# Designing an antibody against a DUF6894 domain protein

Target, a DUF6894 domain-containing protein from Methylobacterium: MPRFHFNVYDGKANIDSDGTDFDTWEDARVGAICSIGYELMDDAKRIALGEEWRMEVTDDAGLVLLRLDFSMIALAP

Starting antibody Fv, with heavy chain (HC) and light chain (LC) each numbered sequentially: VH: QVQLKESGPGLVAPSQSLSITCTVSGFSLSDYRISWIRQPPGKGLEWLGVIFKSGITVYNSAFLSRLSISKDNSKSQVFLKMNSLQTDDTAIYYCVRMDKYPLDVWGAGTTVTVSS VL: DVLMTQTPLSLPVSLGDQASISCRSSQSSLDSYLKMFFEWYLQKPGQSPQLLIYKASNRASGVPDRFSGSGSGTDFTLKINRVEAEDLGLYYCFQTMFFPFTFGGGTKLEIK

The two are predicted to dock like this:
């Protein structure tokens, strides 16, 4: 069963060293999305100030398979 | 040497309010979520709510109208307030550290008895 | 609310027995992902609960290897290979995928 690691970069590296086993890569992608809401709630004030937030999903070898970015762009002068 | 210590009133009269202070040490409240959990005598565990690192709170809907959680990061304190207590609110109340999702470190709990 | 149904409610054992405790979630939607948010806790007599298992199968620090967690979807199992006196108490499953976070009703592991 493939294992995937959900690493969060919110100004520092929060490494998911244990990972989670999923039957398929497709399941892991949905699993990553299911976790993001709570992660963003932790960082809401920093993100509102325009700070970078991302999640990188890796395999056991550390290969980045997916990158999820959340950012704000202020378009009003 | 991570610790959470609850301090509450012990005995509360019906219809009154409960205030419990959780003092933490060995970690920063800016780095961890905190849940409040209670256990009535001889019964199971009941999740009351969570305060996220940012200060955003989510409450169990059974308590939404009468429950308030807040914190002061600089004092390393988390606060629970519950209004309109009744005798079935008698329980041990725990503050508990969440390492993202698991409840990894529990306070010793404080017993609150609601009685005339 | 997600209902976590534990069985059995009481599990009498002799020391050295194998023990098995089940927890079933009422949530069928997104159930393939529930294991990321699934834990087991032990409350020994007179003590606060302690984390045993997180992510359905990972032992918390200091938890003996006679404890093992398994399962996926809606069905999860905690096994104790050889029960010791220090393992006696109340066991709870817990989920943090959906608000409100919910515990199972508990299983009391006790001497016959």
């Amino acid at each position: 069963m493939p294992r995937f690691h959900f690493n969060v970069y919110d100004g520092k590296a929060n490494i998911d060293s244990d990972g989670t086993d999923f039957d398929t890569w497709e399941d892991a992608r949905v699993g990553a999305i299911c976790s993001i809401g709570y992660e963003l709630m932790d960082d809401a004030k920093r993100i509102a100030l325009g700070e970078e937030w991302r999640m990188e999903v890796t395999d056991d070898a550390g290969l980045v398979l997916l990158r999820l970015d959340f950012s704000m762009i202020a378009l009003a002068p | 040497q991570v610790q959470l210590k609850e301090s509450g009133p012990g005995l509360v009269a019906p219809s009154q309010s409960l205030s419990i202070t959780c003092t933490v040490s060995g970690f920063s409240l800016s780095d961890y979520r905190i849940s409040w959990i209670r256990q009535p005598p001889g019964k199971g565990l009941e999740w009351l709510g969570v305060i996220f690192k940012s200060g955003i709170t989510v409450y169990n809907s059974a308590f939404l109208s009468r429950l308030s959680i807040s914190k002061d990061n600089s004092k390393s304190q988390v606060f629970l307030k519950m209004n309109s207590l009744q005798t079935d609110d008698t329980a041990i109340y725990y503050c508990v550290r969440m390492d993202k999702y698991p409840l990894d470190v529990w306070g010793a709990g404080t017993t609150v008895t609601v009685s005339s | 609310d997600v209902l976590m149904t534990q069985t059995p409610l009481s599990l009498p054992v002799s020391l050295g027995d194998q023990a098995s405790i089940s927890c079933r979630s009422s949530q069928s939607s997104l159930d393939s992902y529930l294991k990321m948010f699934f834990e087991w806790y032990l409350q020994k007599p007179g003590q606060s609960p302690q984390l045993l298992i997180y992510k359905a199968s990972n032992r918390a620090s200091g938890v003996p290897d006679r404890f093992s967690g398994s399962g996926s979807g809606t069905d999860f199992t905690l096994k104790i290979n050889r029960v010791e006196a220090e393992d006696l108490g109340l066991y709870y499953c817990f989920q943090t995928m959906f608000f409100p976070f919910t515990f199972g009703g508990g299983t009391k592991l006790e001497i016959k």

All structures and binding outcomes here were predicted by computation, and none was measured in an experiment.

## Round 1: LC Asp31Tyr

LC Asp31Tyr came out about level with the starting design in the prediction. Neither side chain made steady contact with the target from this position in CDR-L1. Elsewhere, LC Phe37 gained packing on target Tyr38, while HC Ile56 lost its contact with target Met41 and HC Tyr101 its hydrogen bond to the backbone of target Ser35. The starting sequence remained the working design.

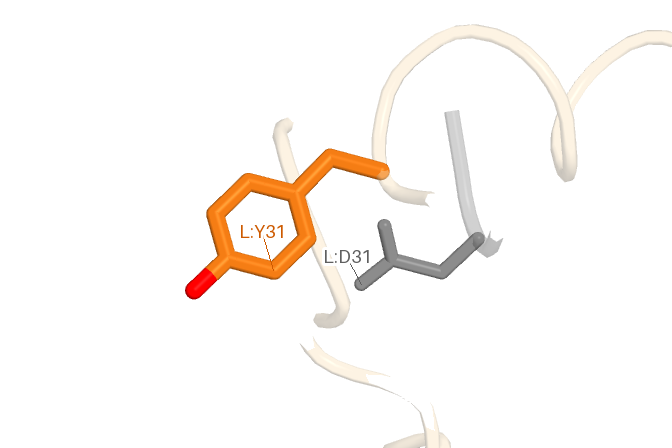
LC Asp31Tyr, with no target residue near enough to draw; close-ups show the old side chain in gray, the new one in orange and target residues in blue. These views use one predicted model apiece and draw its polar contacts as dashes; the text goes by what most predictions agree on, which may be fewer bonds.

## Round 2: LC Ser32Asp

Predicted stability was essentially unchanged by LC Ser32Asp. The CDR-L1 serine had only grazed target Phe22, and the aspartate placed a negative charge near target Asp27. Like charges repel, but a loop at the edge of an interface may let water screen them, which could explain the lack of a clear penalty. The mutation was not kept.

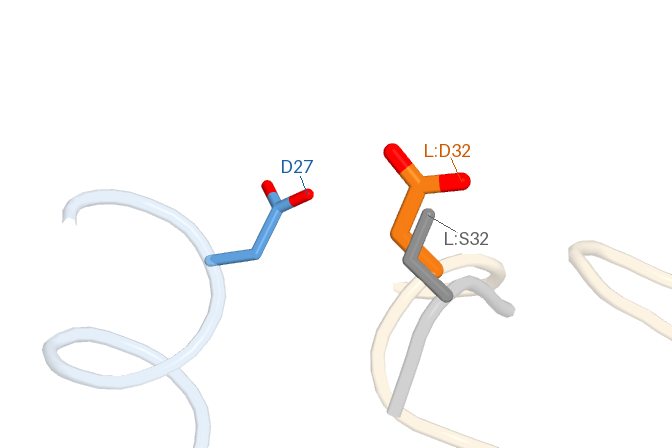
LC Ser32Asp beside target Asp27.

## Round 3: HC Arg33Phe/LC Asn58Asp

The pair HC Arg33Phe/LC Asn58Asp was predicted to destabilize the complex severely. HC Arg33, in CDR-H1, had formed a salt bridge with target Asp42 and had both packed against target Tyr38 and hydrogen-bonded to its backbone. LC Asn58, in CDR-L2, had lightly touched target Asp18.

The mutant could not be placed on the target with confidence, so its contacts were unknown. Phenylalanine cannot form a salt bridge, and the new aspartate might have been repelled by target Asp18. Either could have contributed, and both were discarded.

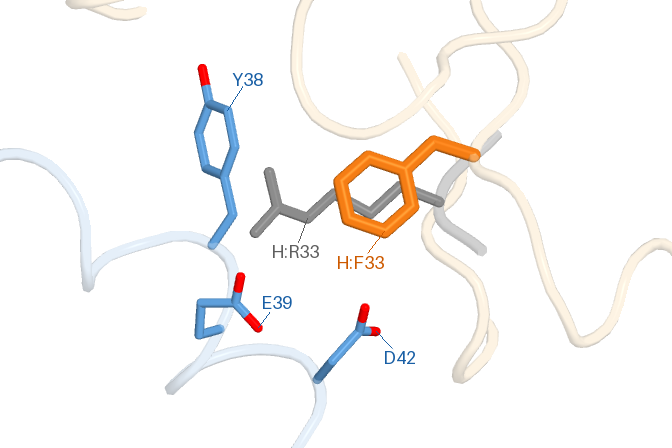
HC Arg33Phe with target Tyr38, Glu39 and Asp42.

## Round 4: LC Thr96His/Phe99Trp

With LC Thr96His/Phe99Trp, the design came out neither ahead nor behind in the prediction. Both positions lay in CDR-L3, by target Tyr38. Histidine brushed that residue as threonine had, and tryptophan packed on it as phenylalanine had. LC Lys55 gained a hydrogen bond to target Thr20, but HC Tyr101 lost its hold on target Ser35 and Tyr38. The larger side chains seemed to fit without adding any net benefit, and the working design stayed the same.

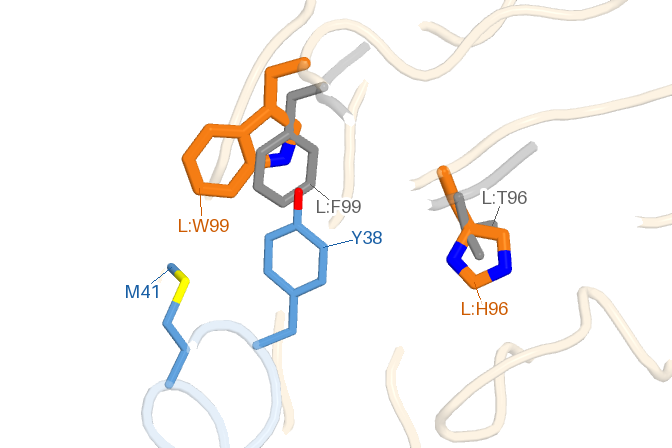
LC Thr96His/Phe99Trp with target Tyr38 and Met41.

## Round 5: LC Phe101Asn

LC Phe101Asn was predicted to stabilize the complex. The CDR-L3 phenylalanine had packed on target Tyr38, whereas the smaller asparagine hydrogen-bonded to it. HC Met98 also came to pack on that tyrosine, although hydrogen bonds were lost from HC Arg33 and LC Met97 to target Tyr38, and from LC Tyr33 to target Asp27.

A tyrosine offers both a ring to cover and a hydroxyl to pair. With several aromatic residues already around target Tyr38, a polar partner was probably worth more than another ring. This mutant became the working design.

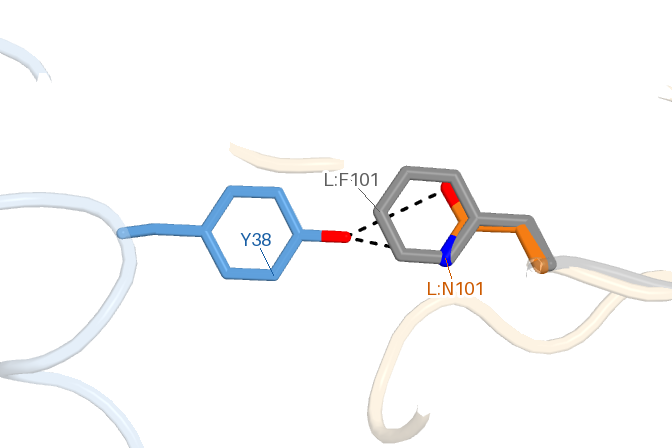
LC Phe101Asn next to target Tyr38.

## Round 6: HC Ser54Asn/LC Phe99Ile

HC Ser54Asn/LC Phe99Ile came out behind the working design in the prediction. In CDR-H2, the asparagine kept the serine's hydrogen bonds with target Met41 and Lys45, added one to the backbone of target Asp42, and extended its packing to target Lys45. LC Ile99 still packed on target Tyr38, and HC Arg33 gained a salt bridge with target Glu39.

These added contacts did not explain the setback. A branched isoleucine may cover a tyrosine less well than a flat ring does, but neither mutation was tested alone. Both were dropped.

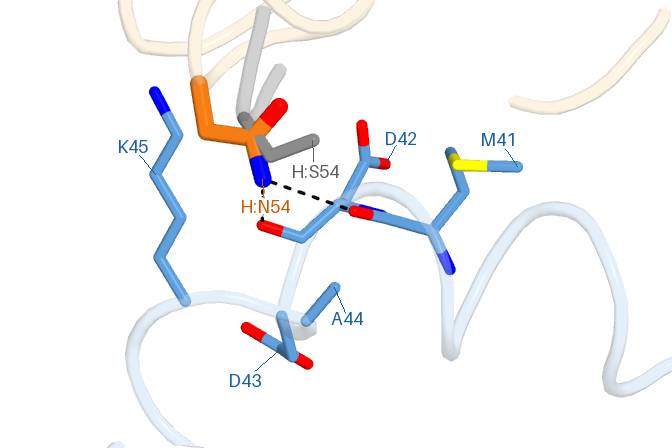
HC Ser54Asn with the target stretch from Met41 to Lys45.

## Round 7: HC Ile34Val

HC Ile34Val made no appreciable difference to the prediction. Although it neighbored HC Arg33 in CDR-H1, this position had no steady target contact with either side chain. Removing a methylene group there left the interface as it was, and isoleucine was retained.

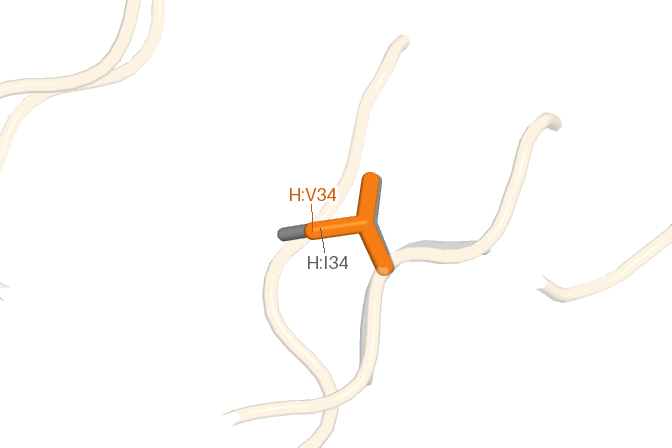
HC Ile34Val, with no target residue close enough to show.

## Round 8: HC Ile56Val/LC Asp31Tyr

Together, HC Ile56Val/LC Asp31Tyr came out ahead in the prediction. The CDR-H2 isoleucine had packed on target Met41. The shorter valine only skimmed target Met41 and Ala44, and HC Val58 took up packing on the methionine. LC Tyr31 again made no steady contact.

Further away, HC Tyr101 gained a hydrogen bond to target Ser35, and LC Leu34 replaced LC Tyr33 against target Asp27. Salt bridges from HC Asp31 to target Lys12 and from HC Lys100 to target Glu39 disappeared, suggesting that they were dispensable.

The benefit may have come from a small resettling of the loops. LC Asp31Tyr had been neutral in round 1, but that was before LC Asn101 was present, so the credit could not be assigned to the valine alone. Both mutations entered the working design.

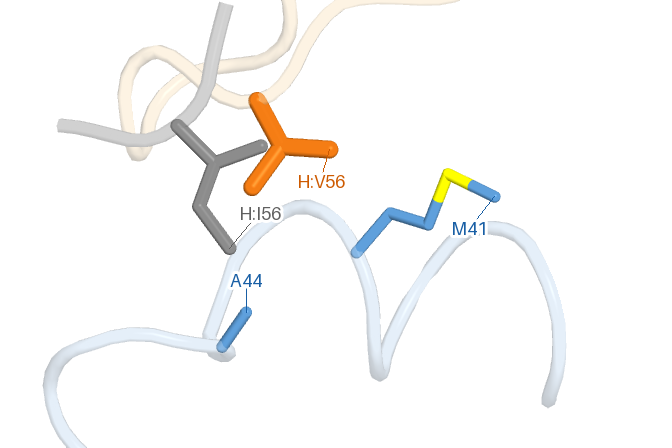
HC Ile56Val near target Met41 and Ala44.

## Round 9: LC Thr96Ser/Phe98Tyr

The prediction put LC Thr96Ser/Phe98Tyr behind the working design. The backbone of LC position 96 hydrogen-bonded to target Tyr38 before and after, and its CDR-L3 neighbor at 98 had no steady contact in either form.

The differences lay elsewhere. HC Tyr101 lost its hydrogen bond to target Ser35, and LC Leu34 came away from target Asp27 and Val30. A restored salt bridge between HC Lys100 and target Glu39 and new contacts between LC Ser32 and target Asp27 apparently did not compensate. The pair was set aside.

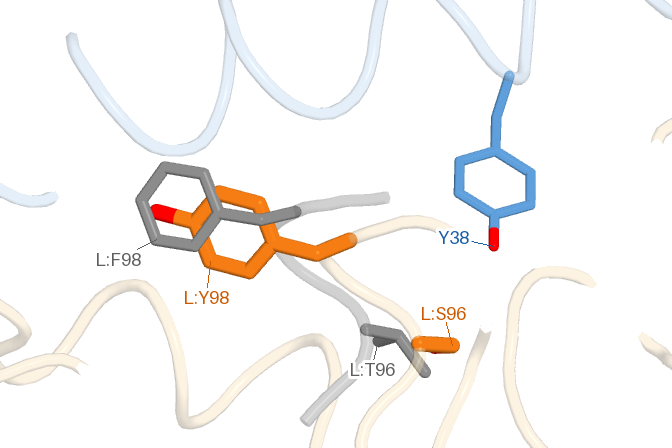
LC Thr96Ser/Phe98Tyr with target Tyr38.

## Round 10: LC Phe98Tyr

On its own, LC Phe98Tyr was predicted to destabilize the complex. The tyrosine again made no steady target contact, yet HC Tyr101 and LC Leu34 lost the same interactions as in round 9, while LC Tyr33 moved onto target Val30 and Cys34.

This mutation could therefore have accounted for the previous result without the serine. The added hydroxyl may have disturbed packing within the antibody and shifted the loops that did reach the target. Phenylalanine stayed.

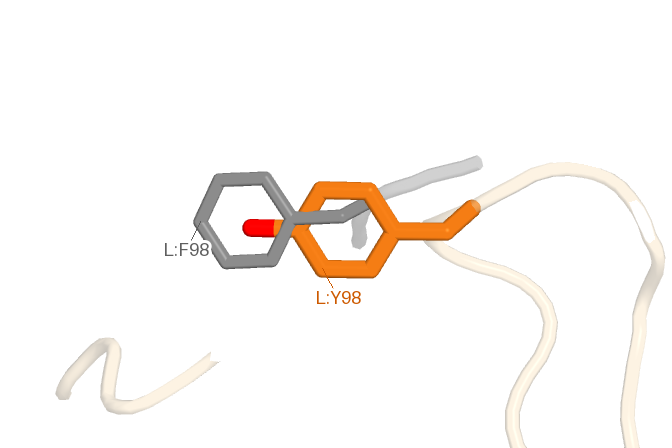
LC Phe98Tyr, with no target residue within drawing range.

## Round 11: HC Arg33Lys/LC Leu34Ile

HC Arg33Lys/LC Leu34Ile fell far behind in the prediction. The lysine preserved the arginine's salt bridge with target Asp42 and its packing on target Tyr38. In CDR-L1, however, the isoleucine lost the leucine's contacts with target Asp27 and Val30. Hydrogen bonds from HC Tyr101 to target Ser35 and from LC Ser72 to target Asp23 also went.

Both substitutions looked conservative, but isoleucine branches closer to the backbone than leucine, and lysine lacks arginine's broad, flat guanidinium group. Either difference in shape might have mattered, and neither mutation was carried forward.

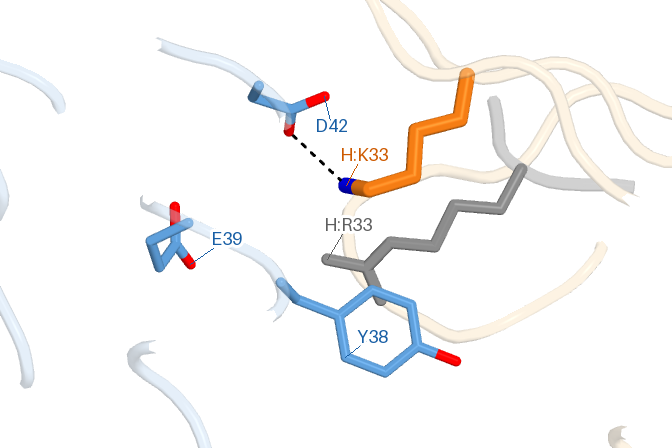
HC Arg33Lys with target Tyr38, Glu39 and Asp42.

## Round 12: LC Lys35Ile/Thr96Trp

A less stable complex was predicted for LC Lys35Ile/Thr96Trp. In CDR-L1, the lysine's salt bridge with target Asp23 gave way to isoleucine packing on target Phe22. The tryptophan kept the backbone hydrogen bond to target Tyr38 and added packing against it, while HC Tyr101 lost its contacts with target Tyr38 and Ser35. LC Leu34 also left target Asp27.

Removing a charge partner from an acidic loop could have been costly, as could crowding HC Tyr101 with a bulky ring. The round did not separate these effects, and the working design was unchanged.

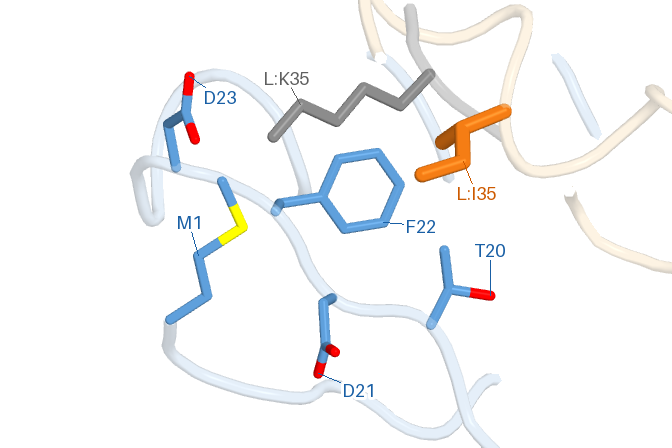
LC Lys35Ile with target Met1 and the loop from Thr20 to Asp23.

## Round 13: HC Phe52Gln/Lys53Arg

HC Phe52Gln/Lys53Arg was predicted to be strongly destabilizing. In CDR-H2, Phe52 had lain across target Tyr38, Met41 and Asp42, while Lys53 had held target Asp42 through a salt bridge and a backbone hydrogen bond.

No reliable binding pose emerged for the mutant. Since arginine keeps the positive charge, replacing a broad hydrophobic ring with polar glutamine seemed the likelier cause, though this remained an inference. Both original residues were kept.

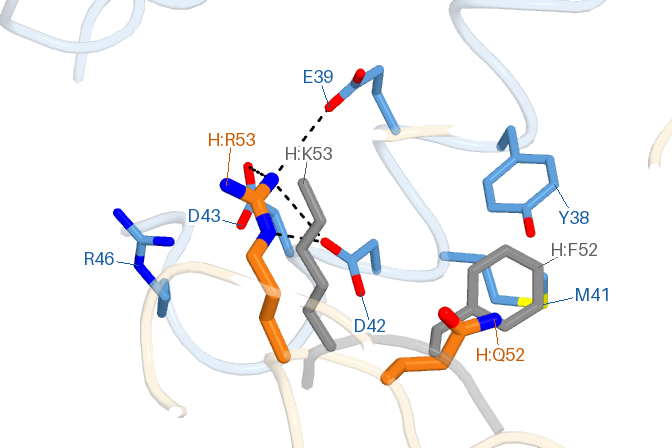
HC Phe52Gln/Lys53Arg with target residues including Tyr38, Met41, Asp42 and Arg46.

## Round 14: HC Ile34Val

Tried on the updated working design, HC Ile34Val again left predicted stability about the same. As in round 7, neither residue steadily touched the target, so the position appeared tolerant of this small change in both backgrounds. It was not adopted.

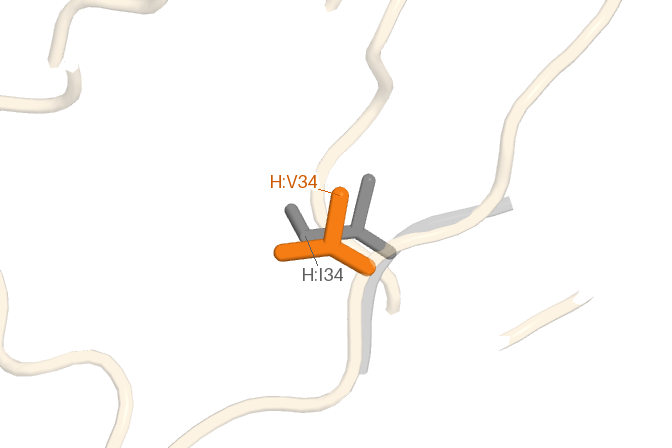
HC Ile34Val, with no target residue near enough to appear.

## Round 15: HC Ser54Arg/Tyr101Leu

In the prediction, HC Ser54Arg/Tyr101Leu came out behind. The serine had hydrogen-bonded to the backbone of target Met41 and packed on target Asp42. The arginine instead formed a salt bridge with target Asp43, but also lay against the like-charged target Arg46. In CDR-H3, leucine still packed on target Tyr38 but had no hydroxyl to offer target Ser35.

HC Met98 and LC Leu34 lost their packing as well. Charge repulsion and the missing hydrogen bonds were both plausible causes, and the pair was rejected.

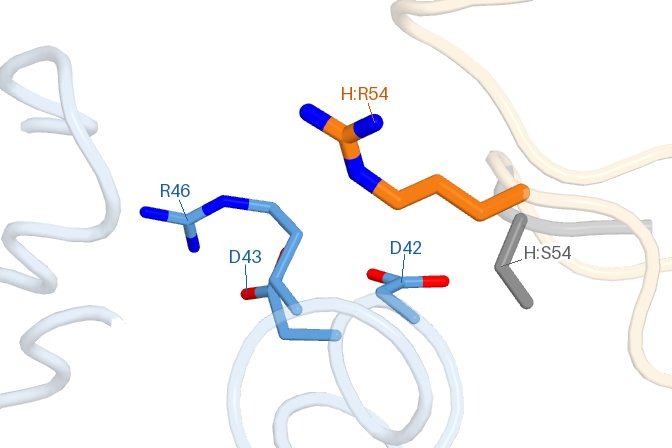
HC Ser54Arg with target Asp42, Asp43 and Arg46, the old binder overlaid on the new pose.

## The final design

The best design overall came from round 8 and carried HC Ile56Val/LC Asp31Tyr/LC Phe101Asn. It came out far ahead of the start in the prediction, with moderate confidence in the modelled interface.

Final sequence: VH: QVQLKESGPGLVAPSQSLSITCTVSGFSLSDYRISWIRQPPGKGLEWLGVIFKSGVTVYNSAFLSRLSISKDNSKSQVFLKMNSLQTDDTAIYYCVRMDKYPLDVWGAGTTVTVSS VL: DVLMTQTPLSLPVSLGDQASISCRSSQSSLYSYLKMFFEWYLQKPGQSPQLLIYKASNRASGVPDRFSGSGSGTDFTLKINRVEAEDLGLYYCFQTMFFPNTFGGGTKLEIK

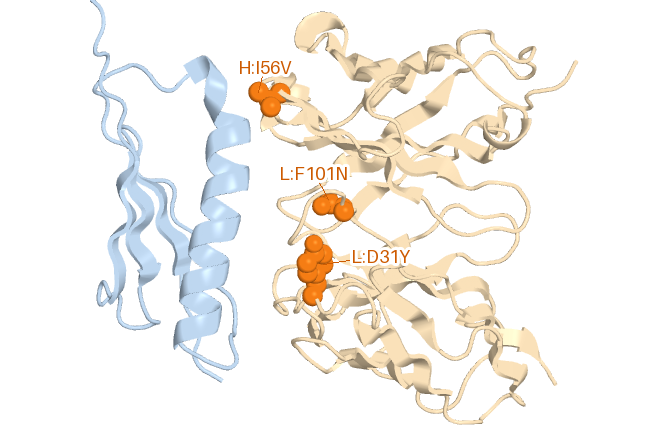
The whole final complex, with the target in pale blue, the binder in pale orange and side chains that differ from the start as orange spheres.

## What this target wants from a binder

The predictions favored a binder centered on the helical face bearing target Tyr38, Met41 and Asp42. Target Tyr38 was best served by hydrophobic packing from HC Phe52, Met98 and Tyr101 and LC Phe99, combined with a small polar partner at LC 101. That asparagine was the only predicted gain isolated to a single mutation. Target Asp42 paired with the positive charges of HC Arg33 and Lys53, beside a small hydrogen-bonding serine at HC 54, while HC Phe52 and Val58 covered target Met41.

The light chain extended the interface with nonpolar side chains: Leu34 on target Asp27 and Val30, Met36 on target Phe6, Phe22 and Gly31, and Phe37 and Met97 on target Cys34. LC Lys35 and Lys55 supplied polar partners for the target loop from Gly19 to Asp23.

The predictions argued against a hydroxyl on LC Phe98 and, less directly because the mutations came in pairs, against replacing HC Arg33, Phe52 or Ser54. They also favored keeping LC Leu34 in place and HC Tyr101 bonded to target Ser35, since every variant of the final design that disturbed those contacts came out behind, even when it gained new ones.